Target, a bacterial colicin E3-like ribonuclease domain-containing protein (possibly one domain of it): MPDGGGEDRKENPNKSESPTWKDKKMKNEGNGVKSTGKGKKKRFYDWDYTHNDIEVYDRNRRHLGSMNPTTGKMYKGPVKGRVLPK

Starting binder, an antibody Fv: VH: EVQLVQSGAEVKKPGESLKISCKGSGYSFTLILMGWVRQMPGKGLEWMGDIELLKLDTTYSEKFKVQVTISADKSISTAYLQWSSLKASDTAMYYCARWVDIELNGKSIYEAYWGQGTLVTVSS VL: DIVMTQTPLSLSVTPGQPASISCRSSQSLLDDSGDTDLHWYLQKPGQSPQLLIYKASNRFSGVPDRFSGSGSGTDFTLKISRVEAEDVGVYYCSQDYDDSDTFGQGTKVEIK

Folding the sequences together gives this model.
């Protein structure tokens, strides 16, 4: 089990149980993608079924990192060259 | 604790260049806009522009976009404001500020933190 | 740019009395998420600005409950229920609705 904060840490929730993914401020964008904000603050979100976390992208769909699906806090940095397809 | 520490006061002559800095601490993966605000002596606040620290995208006020350059070095969490040729009318207090708009987990959270200011005096 | 207009520009208040500051925007600040992108700052003499109220009506951490914000659309109000000596300074409204931020002109509050 990867150590992100200790061996006692439980696995992330499924998508349907994620309070962050179900946040009312997230708007559906189609194709399972959600968004918040606008302009320079716009963010796109895509669920990562491999790690059960949330991939976060900027207004230009460039990867910003991964978000904890329970707390909504970023905990992984960007992967170079990763983009969110339209 | 979030802190923004700006470089010290400057006394310059017209035509000289200047680069002032704002160093932040206390964060890593959150959306961070580091911006600059001018306050001329006895006047109000004017937003000049900002930079997003992860991708280094800049946004400028129309008034300032040809007057200054905003840049950053994300490895040291530092934003910069730069003039190539100062004018006497650039005499002002310059604040940096950091905006964080965190709207997830069922709460609407907005945070704004300000540096201590950098006084720039431009005179013959 | 969205123009932010504050009134009055100056206020002289007897300690313990209420104060009210108006801010009007040239267009609605209600965003797609249902938030109102209007914030209030106080700049005390010789200090940097500090956030008081965010998203029109939410007090920032540590801000006394005598401060309240209200309004929607284009008309906003900051109220101080009982002004204290430490409330002296210049109050600014600001908007971050679009990519270009703007401030109101400021309202100077003094104790008389």
């Amino acid at each position: 089990m990867p150590d992100g904060g200790g061996e006692d840490r439980k696995e992330n929730p499924n998508k349907s149980e994620s309070p962050t993914w179900k946040d009312k401020k997230m708007k559906n964008e189609g194709n399972g993608v959600k968004s918040t904000g606008k302009g320079k603050k716009k963010r796109f979100y895509d669920w990562d079924y491999t790690h059960n976390d949330i991939e976060v992208y900027d207004r230009n769909r460039r990867h910003l990192g991964s978000m904890n699906p329970t707390t909504g806090k970023m905990y992984k940095g960007p992967v170079k060259g990763r983009v969110l397809p339209k | 604790e979030v802190q923004l520490v700006q470089s010290g006061a400057e006394v310059k002559k017209p035509g000289e260049s200047l680069k002032i800095s704002c160093k932040g601490s206390g964060y890593s993966f959150t959306l961070i806009l580091m911006g600059w605000v001018r306050q001329m002596p006895g006047k109000g606040l004017e937003w000049m522009g900002d930079i997003e620290l992860l991708k280094l995208d800049t946004t400028y006020s129309e008034k300032f976009k040809v007057q200054v350059t905003i840049s950053a070095d994300k490895s040291i969490s530092t934003a910069y404001l730069q003039w190539s040729s100062l004018k006497a009318s650039d005499t002002a207090m310059y604040y940096c500020a950091r905006w964080v708009d965190i709207e997830l987990n069922g709460k609407s959270i907005y945070e704004a933190y300000w540096g201590q200011g950098t006084l720039v005096t431009v005179s013959s | 740019d969205i123009v932010m207009t504050q009134t009055p520009l100056s206020l002289s208040v007897t300690p313990g009395q209420p104060a009210s500051i108006s801010c009007r925007s040239s267009q609605s600040l209600l965003d797609d998420s249902g938030d109102t992108d209007l914030h209030w700052y106080l700049q005390k003499p010789g200090q940097s600005p500090q956030l008081l109220i965010y998203k029109a009506s939410n007090r920032f951490s540590g801000v006394p409950d005598r401060f309240s914000g209200s309004g929607s659309g284009t008309d906003f109000t900051l109220k101080i229920s009982r002004v204290e000596a430490e409330d002296v300074g210049v109050y600014y409204c600001s908007q971050d609705y679009d990519d270009s931020d703007t401030f109101g002109q400021g309202t100077k509050v003094e104790i008389k």

The target site includes a basic stretch (Lys38, Lys40, Lys41 and Arg43), further positive charges at Lys25, Lys27, Arg59 and Arg62, the acidic Asp23, and the nonpolar Met26, Leu64, Met74 and Pro78.

Binder residues are marked HC (heavy chain) or LC (light chain), and unmarked residues are the target's. Numbering runs sequentially along each chain. All structures and outcomes here are computed predictions about the interface, not measurements. Each variant is compared with the working design, the best one so far.

## Variant 1: LC D32E

Q: Could LC D32E give the binder a tighter hold on the target?

A: No, the predicted hold stays similar. In CDR-L1, LC Asp32 only grazes Lys27, while the longer glutamate reaches it to form a salt bridge. The pairing may earn too little to repay immobilizing flexible side chains. The substitution is not kept.

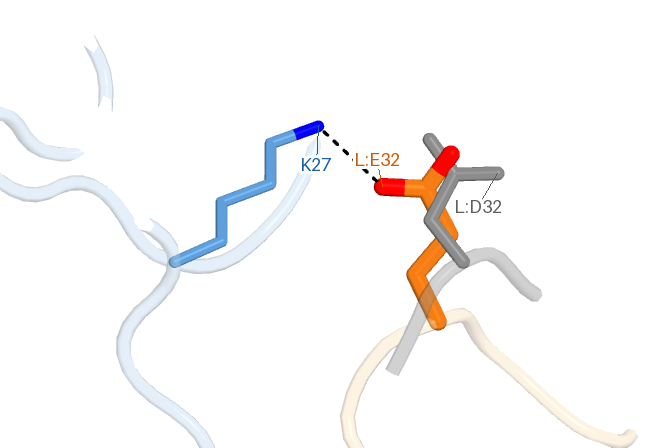
LC D32E beside Lys27, with the old side chain gray, the new one orange and the target's residues blue. Each close-up shows one of several predicted models, with close polar atoms joined by dashes; the discussion ignores those that don't recur across predictions.

## Variant 2: LC Y97Q

Q: Is the LC Y97Q variant a stronger binder than the working design?

A: No, it is modelled as equivalent. LC Tyr97 in CDR-L3 rests against Lys38 and makes a backbone hydrogen bond to it. Glutamine keeps the packing without the bond. HC Phe29 also loses contact with Tyr75, and LC Asp99 stops packing against Lys40. These losses appear tolerable, but the tyrosine stays.

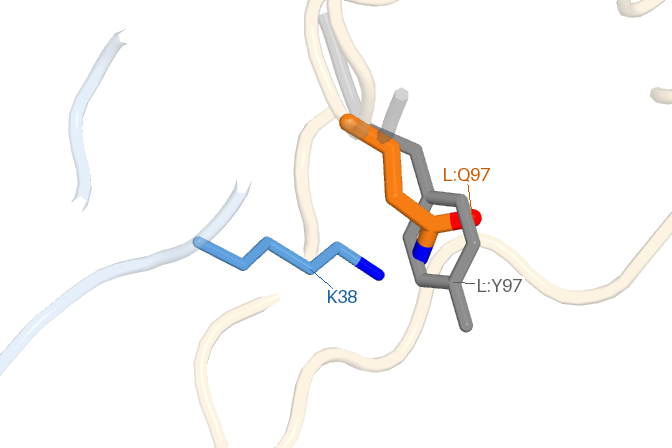
LC Y97Q beside Lys38.

## Variant 3: HC L31T

Q: What happens to binding when the binder carries HC L31T?

A: Binding is predicted to stay level. HC Leu31 in CDR-H1 lies against Arg43, whereas the smaller threonine only brushes Arg43 and Leu64. LC Lys55 also comes near the like-charged Lys41. The leucine seems to contribute little in this setting, and the working design is unchanged.

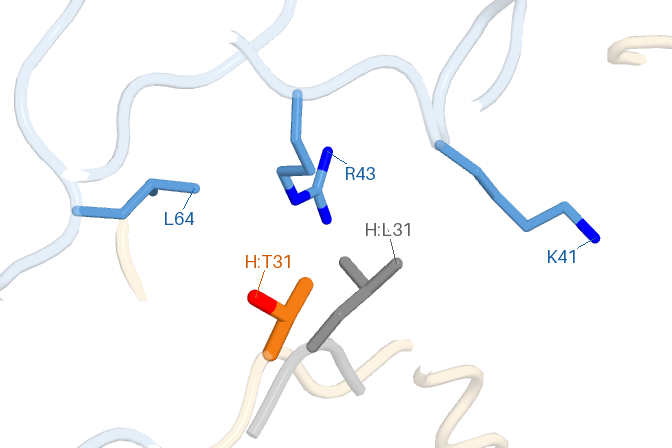
HC L31T with Lys41, Arg43 and Leu64.

## Variant 4: HC E52F

Q: Is binding preserved, improved or reduced following HC E52F?

A: Improved, by prediction. HC Glu52 in CDR-H2 has no stable partner on the target, while phenylalanine settles against Leu64. HC Leu31 now reaches Met74, and HC Leu54 reaches Pro78. Covering this nonpolar surface probably outweighs the packing lost elsewhere, at Lys40 and Thr20. The substitution is carried forward.

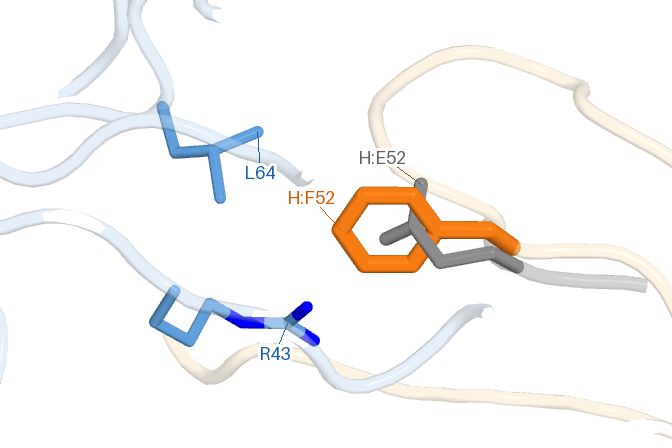
HC E52F with Arg43 and Leu64.

## Variant 5: LC D96F

Q: Is LC D96F any cause for concern?

A: Yes, binding is predicted to worsen. LC Asp96 in CDR-L3 forms a salt bridge with Lys41. Phenylalanine instead lies against Lys40 and Lys41, with a backbone hydrogen bond to the latter. Packing seems a poor replacement for charge pairing here, even with new contacts between LC Ser33 and Lys25. The aspartate stays.

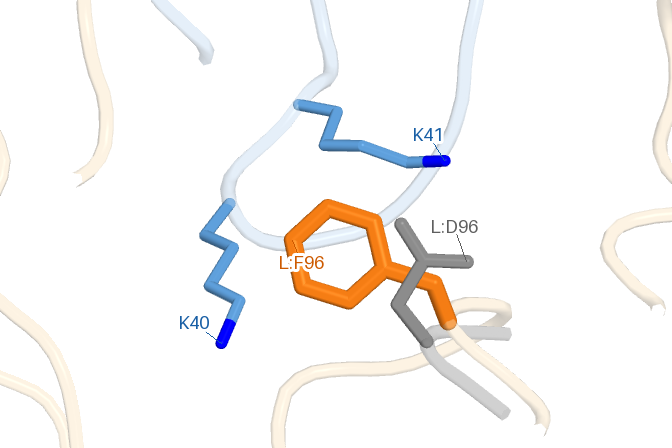
LC D96F with Lys40 and Lys41.

## Variant 6: HC N105E

Q: Could HC N105E tighten the binder's hold?

A: No, the computed hold is looser. HC Asn105 in CDR-H3 hydrogen-bonds to Thr20 and the Thr70 backbone, and through its own backbone to Asp23. Glutamate loses these bonds and only skims Thr70 and Thr71. It probably fits poorly because its side chain cannot donate a hydrogen bond and brings negative charge near Asp23. The asparagine stays.

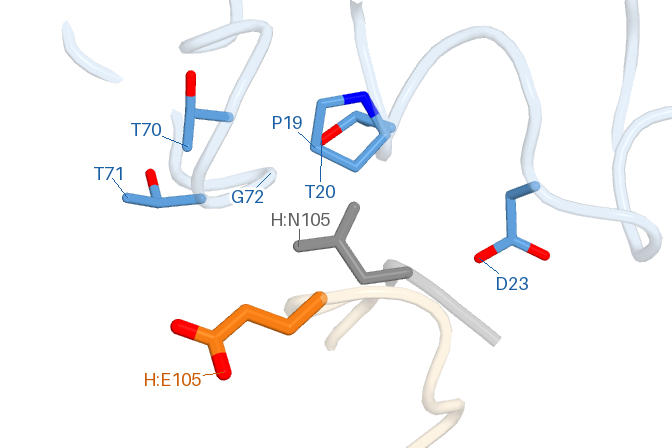
HC N105E with Thr20, Asp23, Thr70 and Thr71.

## Variant 7: HC E103L

Q: Does the HC E103L variant bind more strongly than the working design?

A: Yes, it is predicted to be stronger. In CDR-H3, HC Glu103 lies against Thr36, while leucine packs with Asp23 and Met26. A nonpolar side chain plausibly suits the methionine and removes an acid from the neighborhood of Asp23. The gain comes even though HC Asn105 loses hydrogen bonds to Thr20 and Thr70. The substitution joins HC E52F in the working design.

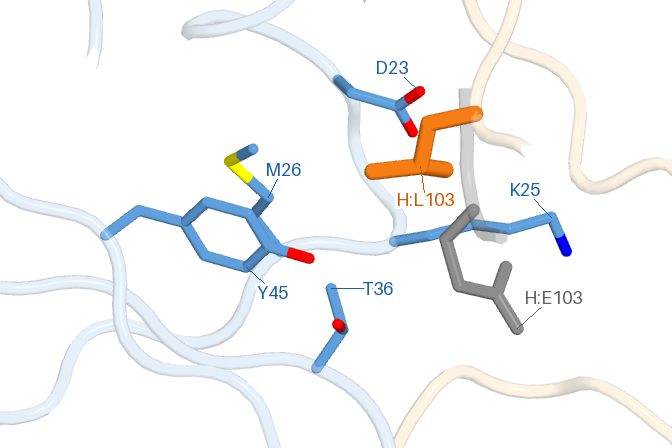
HC E103L with Asp23, Lys25, Met26 and Thr36.

## Variant 8: HC L31Y

Q: How does binding respond to HC L31Y?

A: Predicted binding deteriorates sharply. By now HC Leu31 nestles against Arg43, Leu64 and Met74, and tyrosine keeps only Arg43. Its ring may be too bulky for the space. New CDR-H3 contacts with Thr71 and Lys73 do not compensate, and the leucine stays.

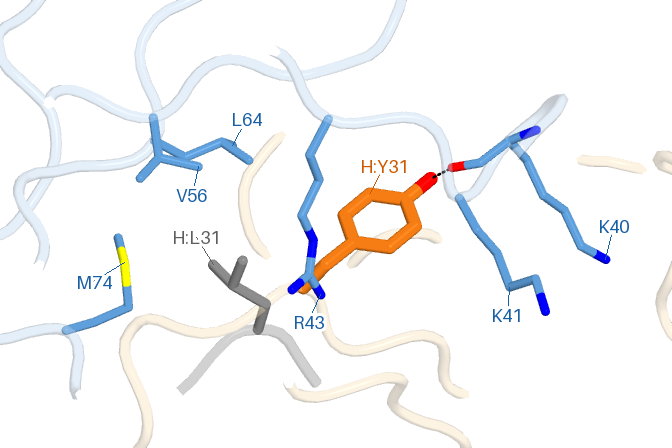
HC L31Y with Arg43, Val56, Leu64 and Met74.

## Variant 9: HC F52Y

Q: Does HC F52Y preserve, improve or reduce binding?

A: It greatly reduces modelled binding. HC Phe52 sits on Leu64. Tyrosine leaves it to pack against Lys40 and Arg43, hydrogen-bonding to Arg43 and the Lys40 backbone, while HC Leu33 loses Lys41. The hydroxyl seems to draw the ring toward polar partners at the cost of a more valuable nonpolar contact. The phenylalanine stays.

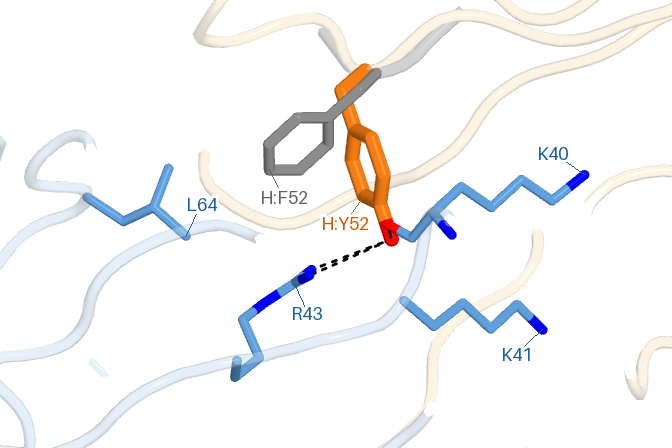
HC F52Y with Lys40, Lys41, Arg43 and Leu64.

## Variant 10: HC L31V

Q: Is there reason to worry about HC L31V?

A: Yes, binding is expected to be far worse. Where leucine packs against Arg43, Leu64 and Met74, the shorter valine hardly reaches Arg43 and Leu64 and misses Met74. Nonpolar character without reach appears insufficient. The similarly sized threonine may be tolerated in variant 3 because leucine there has only Arg43 to lose. The leucine stays.

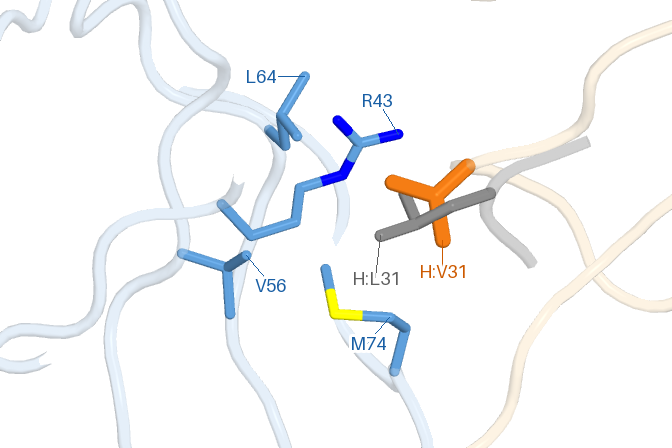
HC L31V with Arg43, Val56, Leu64 and Met74.

## Variant 11: LC D96R

Q: Could LC D96R give the binder a firmer grip?

A: No, the predicted grip is far looser. The substitution removes the aspartate paired with Lys41, and the variant cannot be placed reliably on the target, so its contacts are unknown. Repulsion from Lys40 and Lys41 is a reasonable guess. Together with LC D96F, this suggests a need for the negative charge, which is retained.

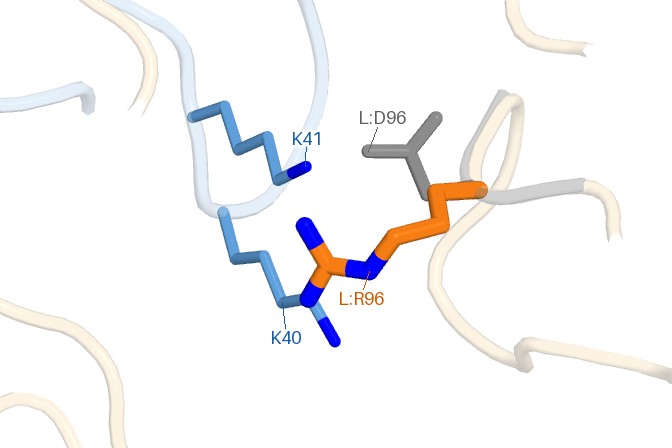
LC D96R laid onto the earlier design's pose, with Lys40 and Lys41.

## Variant 12: HC L31D

Q: Is the HC L31D variant a stronger binder than the working design?

A: No, it is computed to be weaker. Aspartate trades leucine's packing against Arg43, Leu64 and Met74 for a salt bridge with Arg43. HC Phe52 also shifts from Leu64 to Arg43, and HC Leu54 loses Pro78. The bridge may explain why the drop is smaller than with tyrosine or valine. The leucine stays.

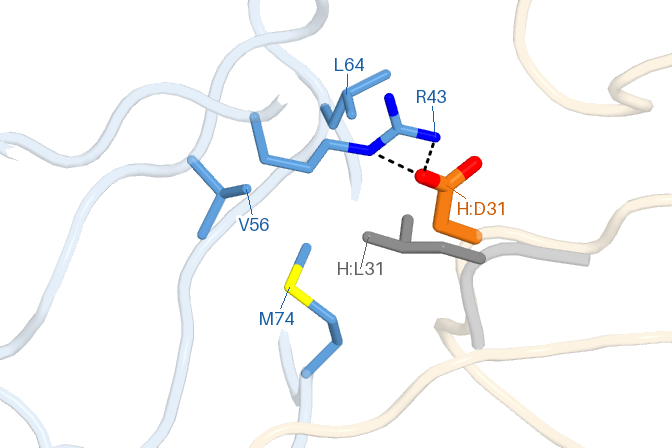
HC L31D with Arg43, Val56, Leu64 and Met74.

## Variant 13: LC D99G

Q: What happens to binding with LC D99G?

A: Binding is predicted to deteriorate greatly. LC Asp99 in CDR-L3 forms a salt bridge with Arg59 and backbone-mediated hydrogen bonds with Lys40. The glycine variant gives no trustworthy bound arrangement to inspect. Loss of the charge and a floppier loop are both possible causes. The substitution is dropped.

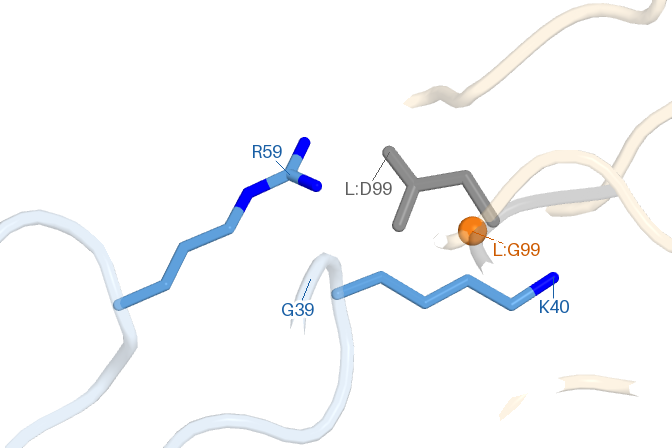
LC D99G with Gly39, Lys40 and Arg59.

## Variant 14: LC D99Q

Q: Is binding preserved, improved or reduced following LC D99Q?

A: Reduced in the prediction, though less than with glycine. Glutamine keeps the hydrogen bonds with Lys40, but the salt bridge to Arg59 becomes an ordinary hydrogen bond. Since the other contacts hold, the charge itself probably matters. The aspartate stays.

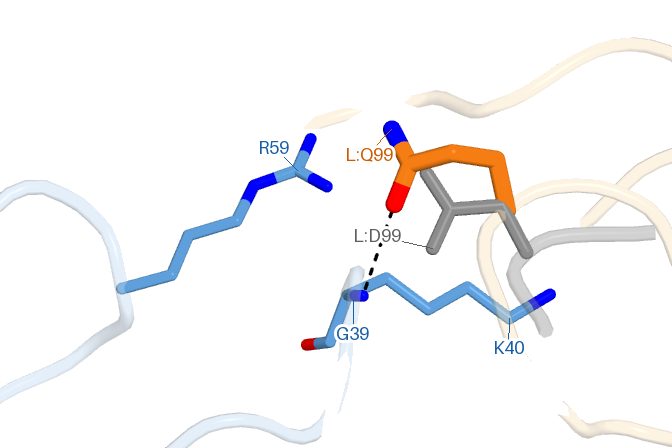
LC D99Q with Gly39, Lys40 and Arg59.

## Variant 15: HC F29L

Q: Should HC F29L be a worry?

A: No, it seems to leave predicted binding alone. HC Phe29 in CDR-H1 lies along Met74, Tyr75, Lys76 and Gly77. Leucine keeps all but Gly77, and HC Asp101 gains packing against Lys41. An aromatic ring appears unnecessary here, but the working design is unchanged.

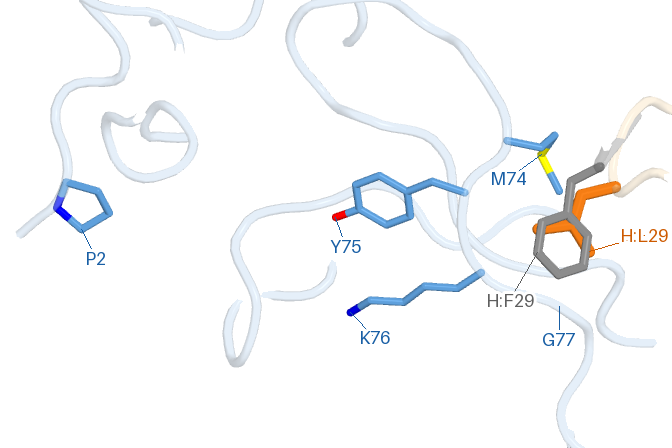
HC F29L with Met74, Tyr75, Lys76 and Gly77.

## Variant 16: HC L54V

Q: Could HC L54V give the binder a tighter hold?

A: Yes, the modelled hold is tighter. At this CDR-H2 position, leucine and valine both touch Leu64 and Pro78, so their own contacts do not explain the gain. Elsewhere, HC Phe52 adds packing against Arg43, and the LC Ser33 backbone hydrogen-bonds to Lys25. The smaller side chain may let the interface settle. The substitution is kept.

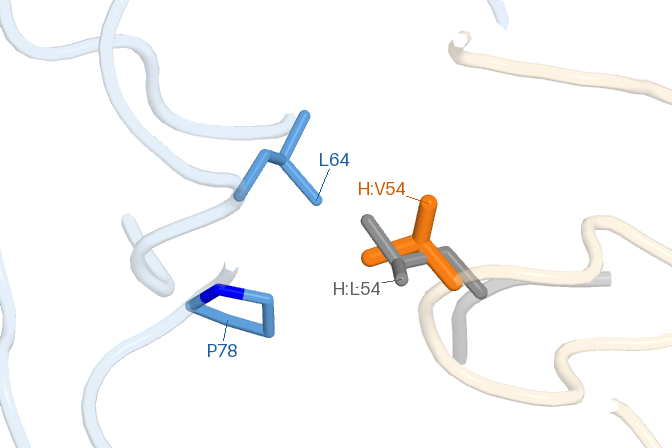
HC L54V with Leu64 and Pro78.

## The resulting design

The best design carries HC E52F, HC L54V and HC E103L. It is predicted to bind far better than the start, with a confidently modelled interface.

Its sequence: VH: EVQLVQSGAEVKKPGESLKISCKGSGYSFTLILMGWVRQMPGKGLEWMGDIFLVKLDTTYSEKFKVQVTISADKSISTAYLQWSSLKASDTAMYYCARWVDILLNGKSIYEAYWGQGTLVTVSS VL: DIVMTQTPLSLSVTPGQPASISCRSSQSLLDDSGDTDLHWYLQKPGQSPQLLIYKASNRFSGVPDRFSGSGSGTDFTLKISRVEAEDVGVYYCSQDYDDSDTFGQGTKVEIK

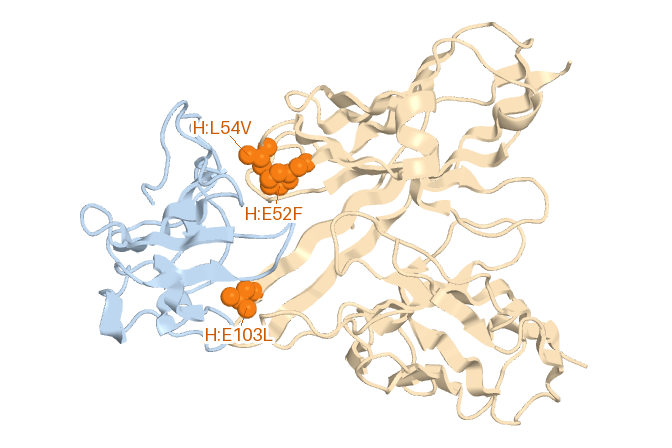
The whole final complex, with the target pale blue, the binder pale orange and side chains that differ from the start as orange spheres.

The predictions favor well-fitted nonpolar side chains over Leu64, Met74 and Pro78: leucine at HC 31, phenylalanine at HC 52 and valine at HC 54, with phenylalanine or leucine at HC 29. Beside Met26 and Asp23, they prefer leucine to glutamate at HC 103. On the light chain they favor acids, with LC Asp96 paired to Lys41 and LC Asp99 to Arg59, while LC 32 and LC 97 tolerate the substitutions tried.

They argue against removing or reversing the charge at LC 96, neutralizing LC 99, placing glutamate at HC 105 or adding a hydroxyl to HC Phe52. Once HC Leu31 is well packed, shorter, bulkier and charged replacements all fare worse. Although this site is rich in positive charge, trading the packing around Leu64 for a new salt bridge or hydrogen bond is predicted to weaken binding.